Side-chain edits in a minibinder against a Roadblock/LAMTOR2 domain

The target, a Roadblock/LAMTOR2 domain-containing protein from a Candidatus Manganitrophaceae bacterium: MTFQEHMDDVVKRVDGLAGAAIADSDGIIVEEYTNDTAVDLSMLVAEYGTLWSVAKQAGLACELGTASEFTIFTDKSILVLRMIKTGYFIVFVIHSEKSFGKARFYARIVAEDLVESLGL

The starting design, a 66-residue minibinder: SEIEKIEKVVEKMIDILENDSTLDEIDAVQSETEDVIDDFEDPKNKALLKFIYDDFVDLLMKKLFN

This is the structural model for those sequences.
Amino acid sequence: MTFQEHMDDVVKRVDGLAGAAIADSDGIIVEEYTNDTAVDLSMLVAEYGTLWSVAKQAGLACELGTASEFTIFTDKSILVLRMIKTGYFIVFVIHSEKSFGKARFYARIVAEDLVESLGL
Amino acid sequence: SEIEKIEKVVEKMIDILENDSTLDEIDAVQSETEDVIDDFEDPKNKALLKFIYDDFVDLLMKKLFN
Repeated sequence: MTFQEHMDDVVKRVDGLAGAAIADSDGIIVEEYTNDTAVDLSMLVAEYGTLWSVAKQAGLACELGTASEFTIFTDKSILVLRMIKTGYFIVFVIHSEKSFGKARFYARIVAEDLVESLGL
Repeated sequence: SEIEKIEKVVEKMIDILENDSTLDEIDAVQSETEDVIDDFEDPKNKALLKFIYDDFVDLLMKKLFN
């Protein structure tokens, strides 16, 4: 399935899904989907994507390995960042705490399928 | 009661983990659990089911993607 085909299903299953993207760690979007034009996915991936290098350095220093996932609860939103492979990640932006579990689950499902189907 | 609702959804979570469930069956259990959590009035029961559900999602992902 393509990213857009996945997101057509996920938007129906995950309440409050505002947007999703696949990006590299330099903030370049590979794929994107938005349900809410108020979400600036380009700025979001550029700013929050920097967390991966910070976590990598901390993991090396503390001998804890690499980070595979971030969950960030803000006053307005929940961000689920999931590592696809070194240098690429998926992010889901949701506006409802209710759907957090599904958001985590579907971020992983989509990420794993795209690694297989798109050769990422 | 809220406790009985916890017991009911936990039983469904266990069934999902023990069987080869479809994505639709998994989604249905997740939706029911999230609805139950959202409807709870007792904050202790809400926190308990949230904790169990977070653990279920982790176990589910390990089962599917080990």

The site was a helical, largely basic surface formed by target Arg13 and the stretch from Glu97 to Glu112. The binder's second helix faced target Arg13, Lys98 and Lys102, its third reached target Arg104, Arg108 and Ile109, and both touched target Phe105. All structures and binding outcomes here were computed, and none was measured in an experiment. Each variant was made from the working design, meaning the best one up to that point.

1. With S31Q and M61D together, computed binding went far down. Binder Ser31 had hydrogen-bonded to target Lys102, and binder Met61 had rested against target Arg104, Phe105 and Arg108. The variant could not be placed reliably on the target. A short, charged side chain may have been a poor neighbour for the aromatic ring, but either edit could have been responsible.

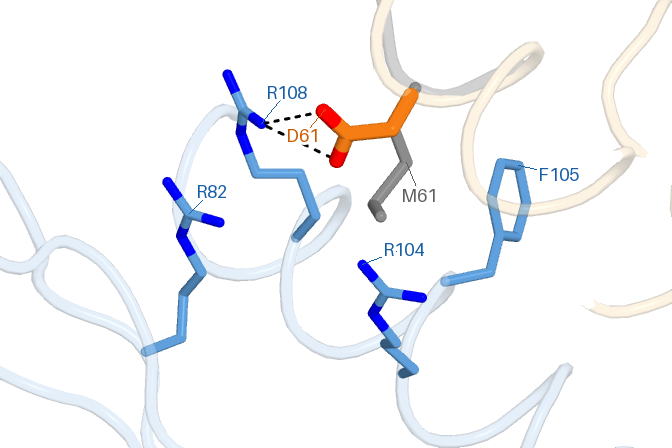
M61D near target Arg104, Phe105 and Arg108, with the old side chain in gray, the new one in orange and target residues in blue. Throughout, dashed lines are the polar contacts of just the one model drawn; only those that persist from model to model count as bonds in the text.

2. D27N was predicted to bind much more weakly. Binder Asp27 had formed salt bridges with target Arg13 and Lys102 and a hydrogen bond with target Tyr106, whereas the variant yielded no dependable complex. Asparagine is nearly the same shape as aspartate but neutral, which suggested that the negative charge mattered.

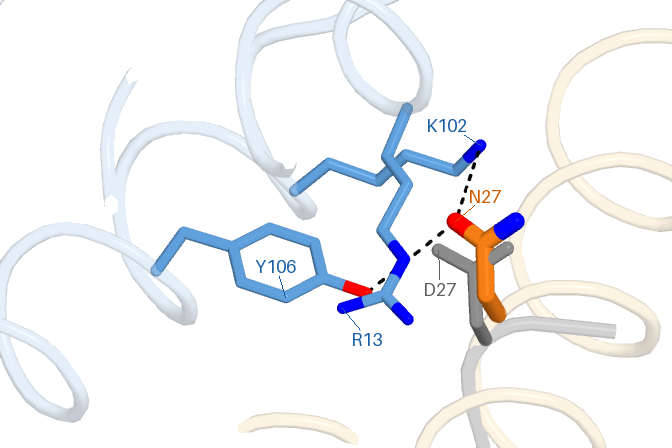
D27N with target Arg13, Lys102 and Tyr106.

3. F65E came out behind in the prediction. Binder Phe65 had lain against target Arg108, Ile109 and Glu112, and with glutamate the binding geometry became uncertain. An acid might seem to suit the arginine, but losing the ring's nonpolar surface and approaching another acid probably cost more.

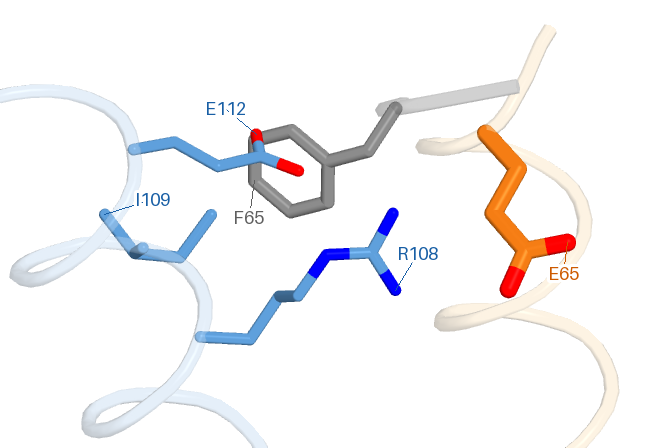
F65E with target Arg108, Ile109 and Glu112.

4. The variant carrying D58F and F65Y was expected to be a much weaker binder. It removed the charge that paired binder Asp58 with target Arg104 and added a hydroxyl to the ring beside target Ile109. No trustworthy arrangement emerged, and the effects of the two edits could not be separated.

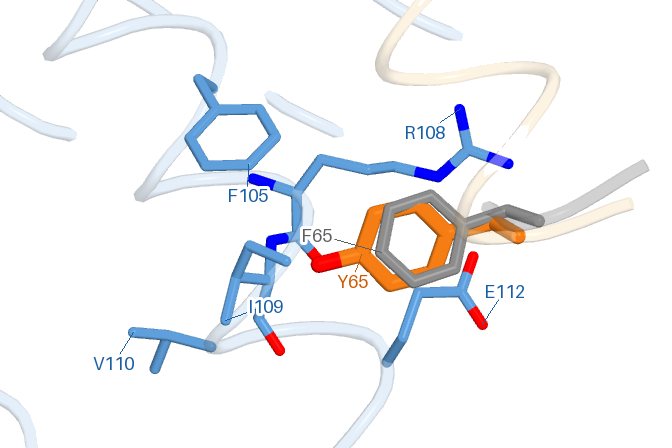
F65Y, overlaid on the earlier design's pose, near target Arg108, Ile109 and Glu112.

5. M61L came out far ahead in the prediction and became the working design. Binder Leu61 still touched target Phe105 and Arg108 but gave up methionine's contact with target Arg104. That arginine now met binder Val57 and hydrogen-bonded to the backbone of binder Asp54, while binder Leu23 reached target Arg13. The shorter, less flexible leucine may have let its neighbours settle closer while keeping the patch nonpolar.

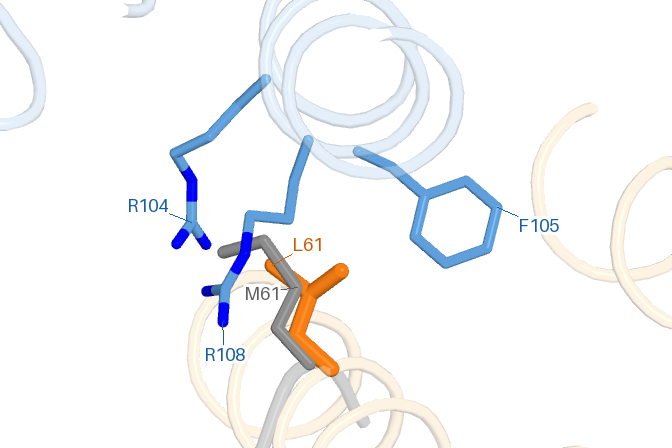
M61L with target Arg104, Phe105 and Arg108.

6. D54S sent computed binding sharply down. Binder Asp54 had held target Arg104 through a salt bridge and a backbone hydrogen bond, whereas serine only grazed it. The acidic side chain probably helped hold the arginine in position.

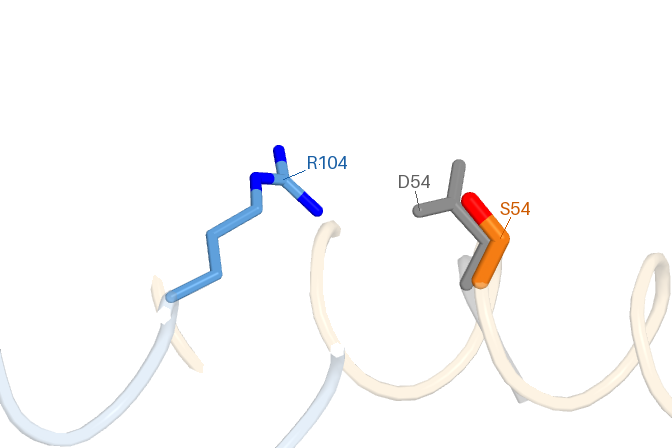
D54S beside target Arg104.

7. L64W was predicted to bind more weakly. Binder Leu64 had leaned on target Phe105, and tryptophan met target Ile109 instead. The bulkier side chain apparently traded a useful contact for a less useful one.

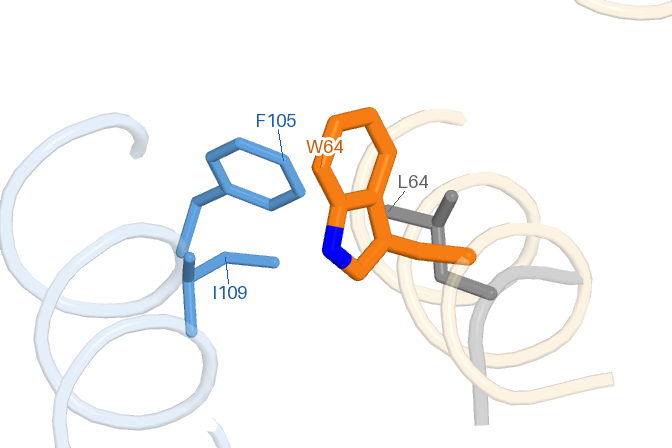
L64W with target Phe105 and Ile109.

8. Q30N fell far behind in the prediction. Binder Gln30 had fitted against target Lys102 and Phe105, and the variant's placement was unreliable. Asparagine keeps the amide but is a methylene shorter, so it may have lacked reach and put polar atoms where carbon had served better.

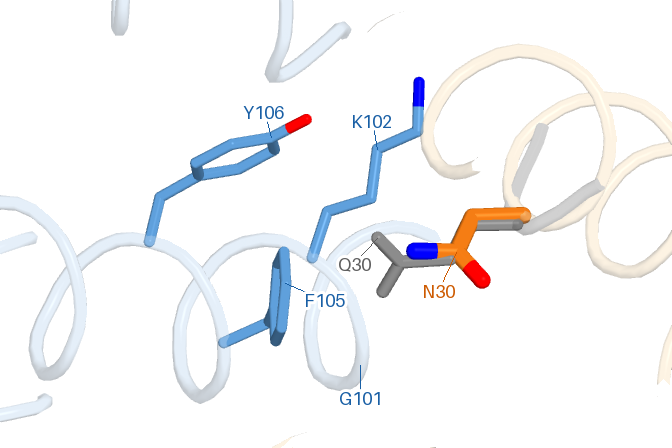
Q30N among target Gly101, Lys102, Phe105 and Tyr106.

9. After E34R, computed binding dropped steeply. Binder Glu34 had lain along target Lys98 and Lys102, accepting a hydrogen bond from the latter's backbone. No convincing complex was found with arginine, whose side chain cannot accept that bond and was probably repelled by the lysines.

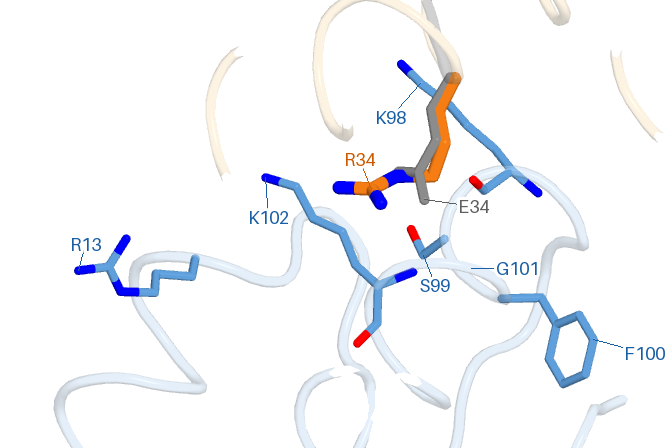
E34R, superimposed on the earlier design's pose, near target Lys98, Ser99 and Lys102.

10. Q30L was predicted to bind more tightly, and it joined M61L in the working design. Binder Leu30 touched target Lys102 and Phe105, just as glutamine had. With the partners unchanged, the likely gain was chemical: leucine can cover a ring and a lysine's hydrocarbon stem without the cost of pulling an amide away from water.

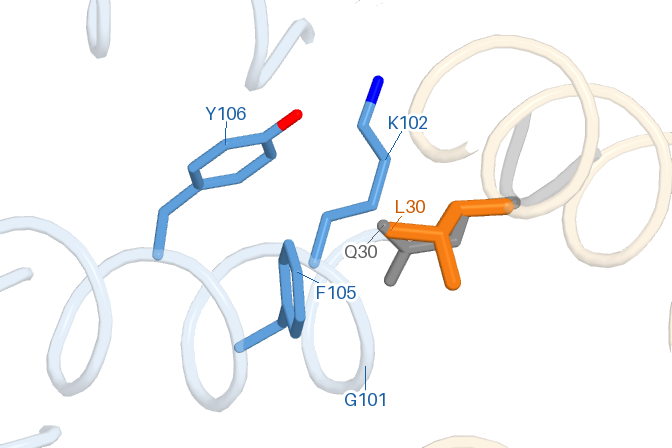
Q30L among target Gly101, Lys102, Phe105 and Tyr106.

11. Combining D35E with F65I brought computed binding down. Binder Glu35 kept the salt bridge to target Lys98, and binder Ile65 kept the ring's partners, target Arg108, Ile109 and Glu112. Binder Leu61 and Leu64 even gained contact with target Ile109. The contacts did not explain the decline or single out either edit.

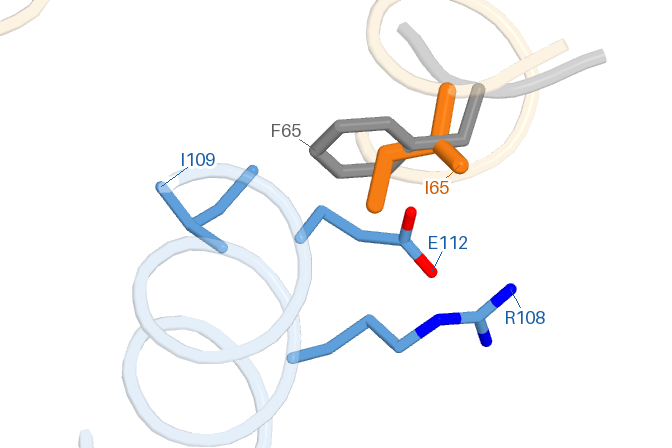
F65I with target Arg108, Ile109 and Glu112.

12. The D38E variant was expected to be a weaker binder. Binder Asp38 had touched target Lys98, and glutamate retained that contact while adding a salt bridge. The contacts therefore left the loss unexplained, a reminder that an extra ion pair need not be a net gain.

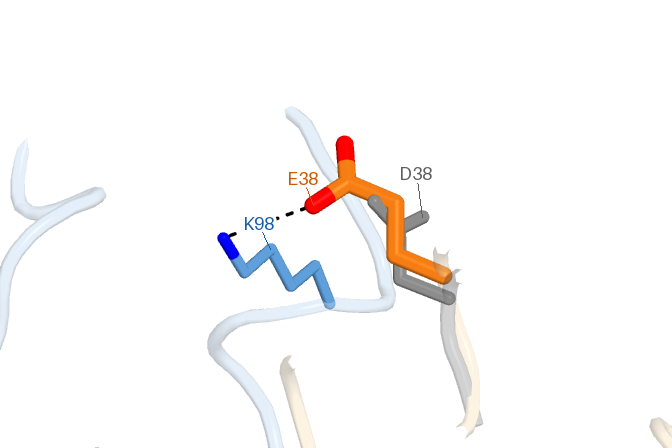
D38E beside target Lys98.

13. With E11G and V57I, computed binding went up, and both edits entered the working design. Binder position 11, in the first helix, had no lasting contact with the target before or after. Binder Val57 had touched target Arg104 and Phe105, while isoleucine met target Gly101 and Arg104. A larger side chain plausibly filled the space over the glycine, although neither edit was tested alone.

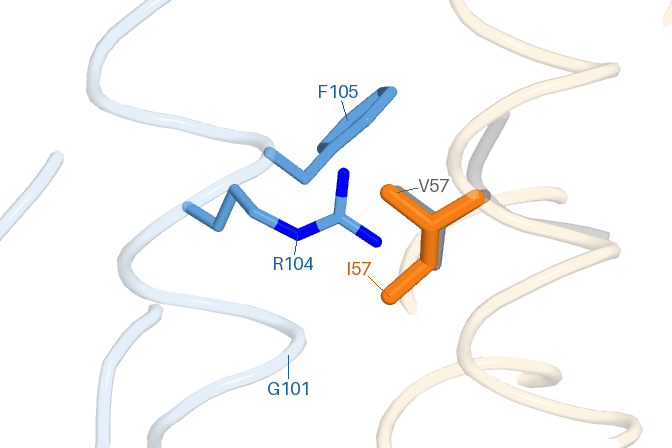
V57I with target Gly101, Arg104 and Phe105.

14. L30F with D54M came out far behind in the prediction. Binder Phe30 added target Tyr106 to leucine's partners, and binder Met54 met target Phe100 and Gly101 in place of the backbone hydrogen bond to target Arg104. Elsewhere, binder Glu34 lost its hydrogen bond to target Lys102, and binder Asp35 and Lys50 lost their salt bridges to target Lys98 and Glu97, respectively. Added bulk at either position may have displaced this polar network.

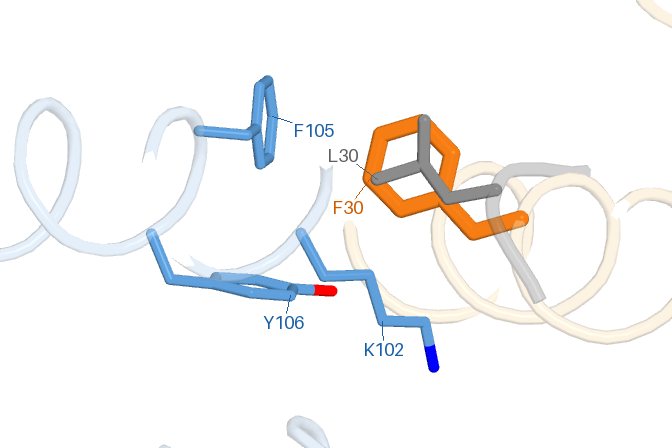
L30F with target Lys102, Phe105 and Tyr106.

15. The pair D27G and I57H was predicted to bind far more weakly. Glycine removed the carboxylate that had engaged target Arg13, Lys102 and Tyr106, and histidine put a polar ring where isoleucine had met target Gly101 and Arg104. The binder's position became uncertain. The earlier D27N result suggested that losing the acid could have been enough.

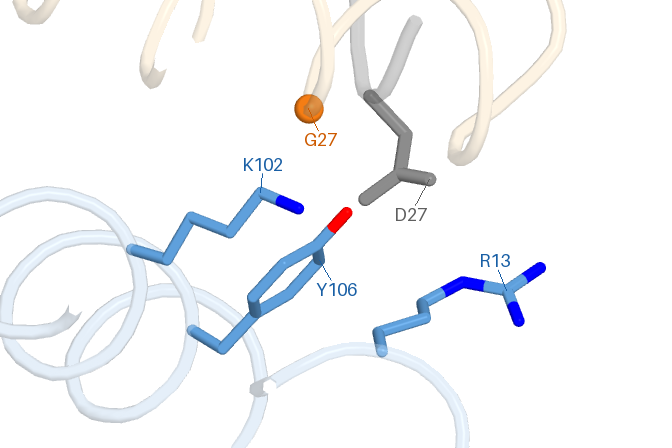
D27G with target Arg13, Lys102 and Tyr106.

16. Computed binding went far down with L30R. Binder Leu30 had covered target Lys102 and Phe105, and the arginine variant had no well-defined fit. A long, positive side chain probably sat badly in a snug space beside a lysine.

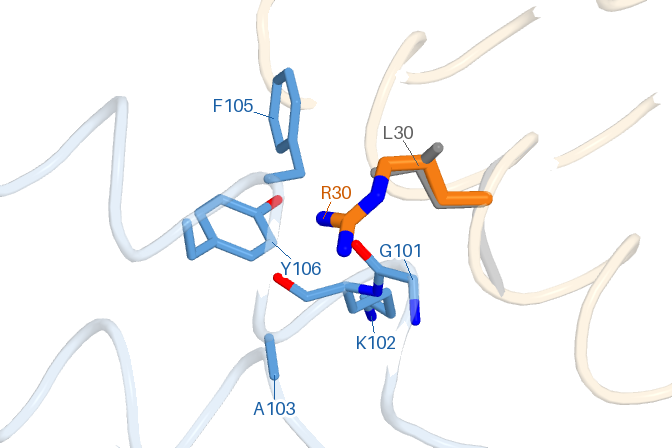
L30R, overlaid on the earlier design's pose, near target Lys102, Phe105 and Tyr106.

17. I57S was expected to give a much weaker binder. Where isoleucine had pressed against target Gly101 and Arg104, serine only brushed target Phe105. Binder Tyr53 gained a hydrogen bond to the backbone of target Lys102, but binder Asp38, Lys50 and Asp54 lost interactions with target Lys98, Glu97 and Arg104, respectively. Nonpolar bulk here seemed to support the surrounding contacts.

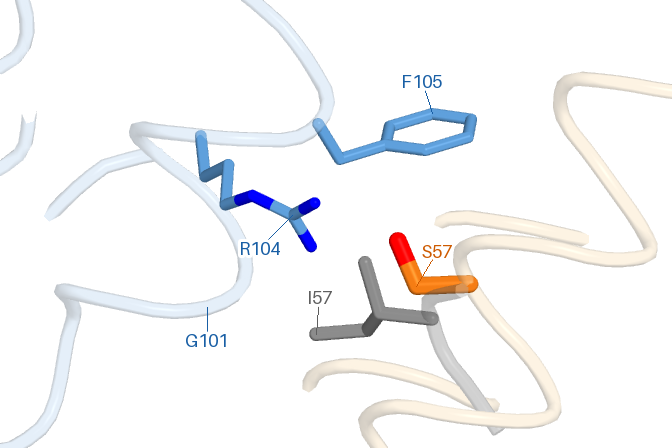
I57S with target Gly101, Arg104 and Phe105.

18. Together, L23Q and I26L came out far behind in the prediction. Binder Leu23 had touched target Arg13, Phe105 and Tyr106, but glutamine kept only the arginine. Binder Leu26 scarcely reached target Phe105, on which isoleucine had rested. Although binder Ile57 gained contact with that ring, poorer coverage of the aromatic patch was a likely cause, with each edit's share unknown.

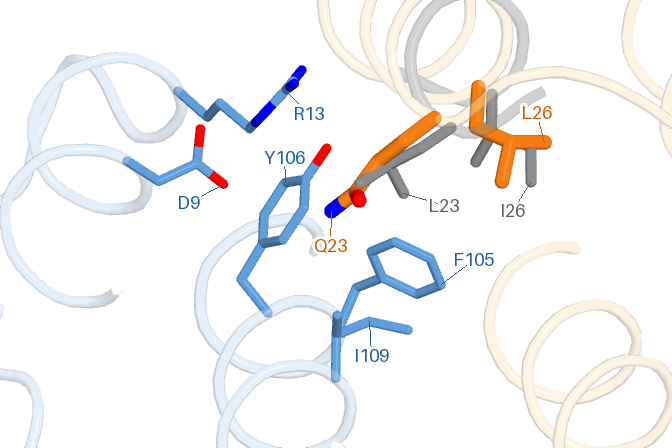
L23Q and I26L near target Arg13, Phe105 and Tyr106.

The best design overall was variant 13, which carried E11G, Q30L, V57I and M61L. It was predicted to bind far more tightly than the starting design, and its interface was modelled with confidence.

Its sequence: SEIEKIEKVVGKMIDILENDSTLDEIDAVLSETEDVIDDFEDPKNKALLKFIYDDFIDLLLKKLFN

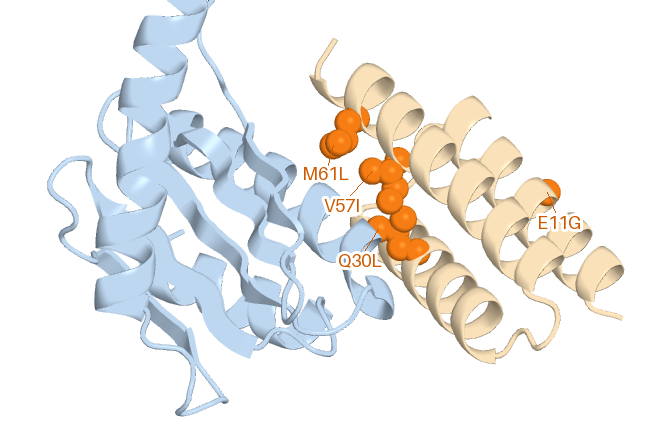
The whole final complex, with the target in pale blue, the binder in pale orange and side chains that differ from the start as orange spheres.

For this target, the predictions favored a core of medium-sized aliphatic side chains. Binder Leu23, Ile26, Leu30, Leu60, Leu61 and Leu64 surrounded target Phe105, with the clearest evidence for leucine at positions 30 and 61. Beside them, binder Ile57 covered target Gly101 and Arg104, and the ring of binder Phe65 lay over target Arg108, Ile109 and Glu112.

Around that core, the predictions favored acids facing the target's basic residues: binder Asp27 toward target Arg13 and Lys102, binder Glu34 toward target Lys98 and Lys102, and binder Asp54 toward target Arg104. Binder Asp24, Asp35, Asp38 and Asp58 completed this rim, with aspartate preferred to glutamate at 38. The changes they disfavored in the binder were neutralizing or reversing the key acids, putting polar or charged side chains in the core, and replacing a core leucine with a bulky aromatic residue.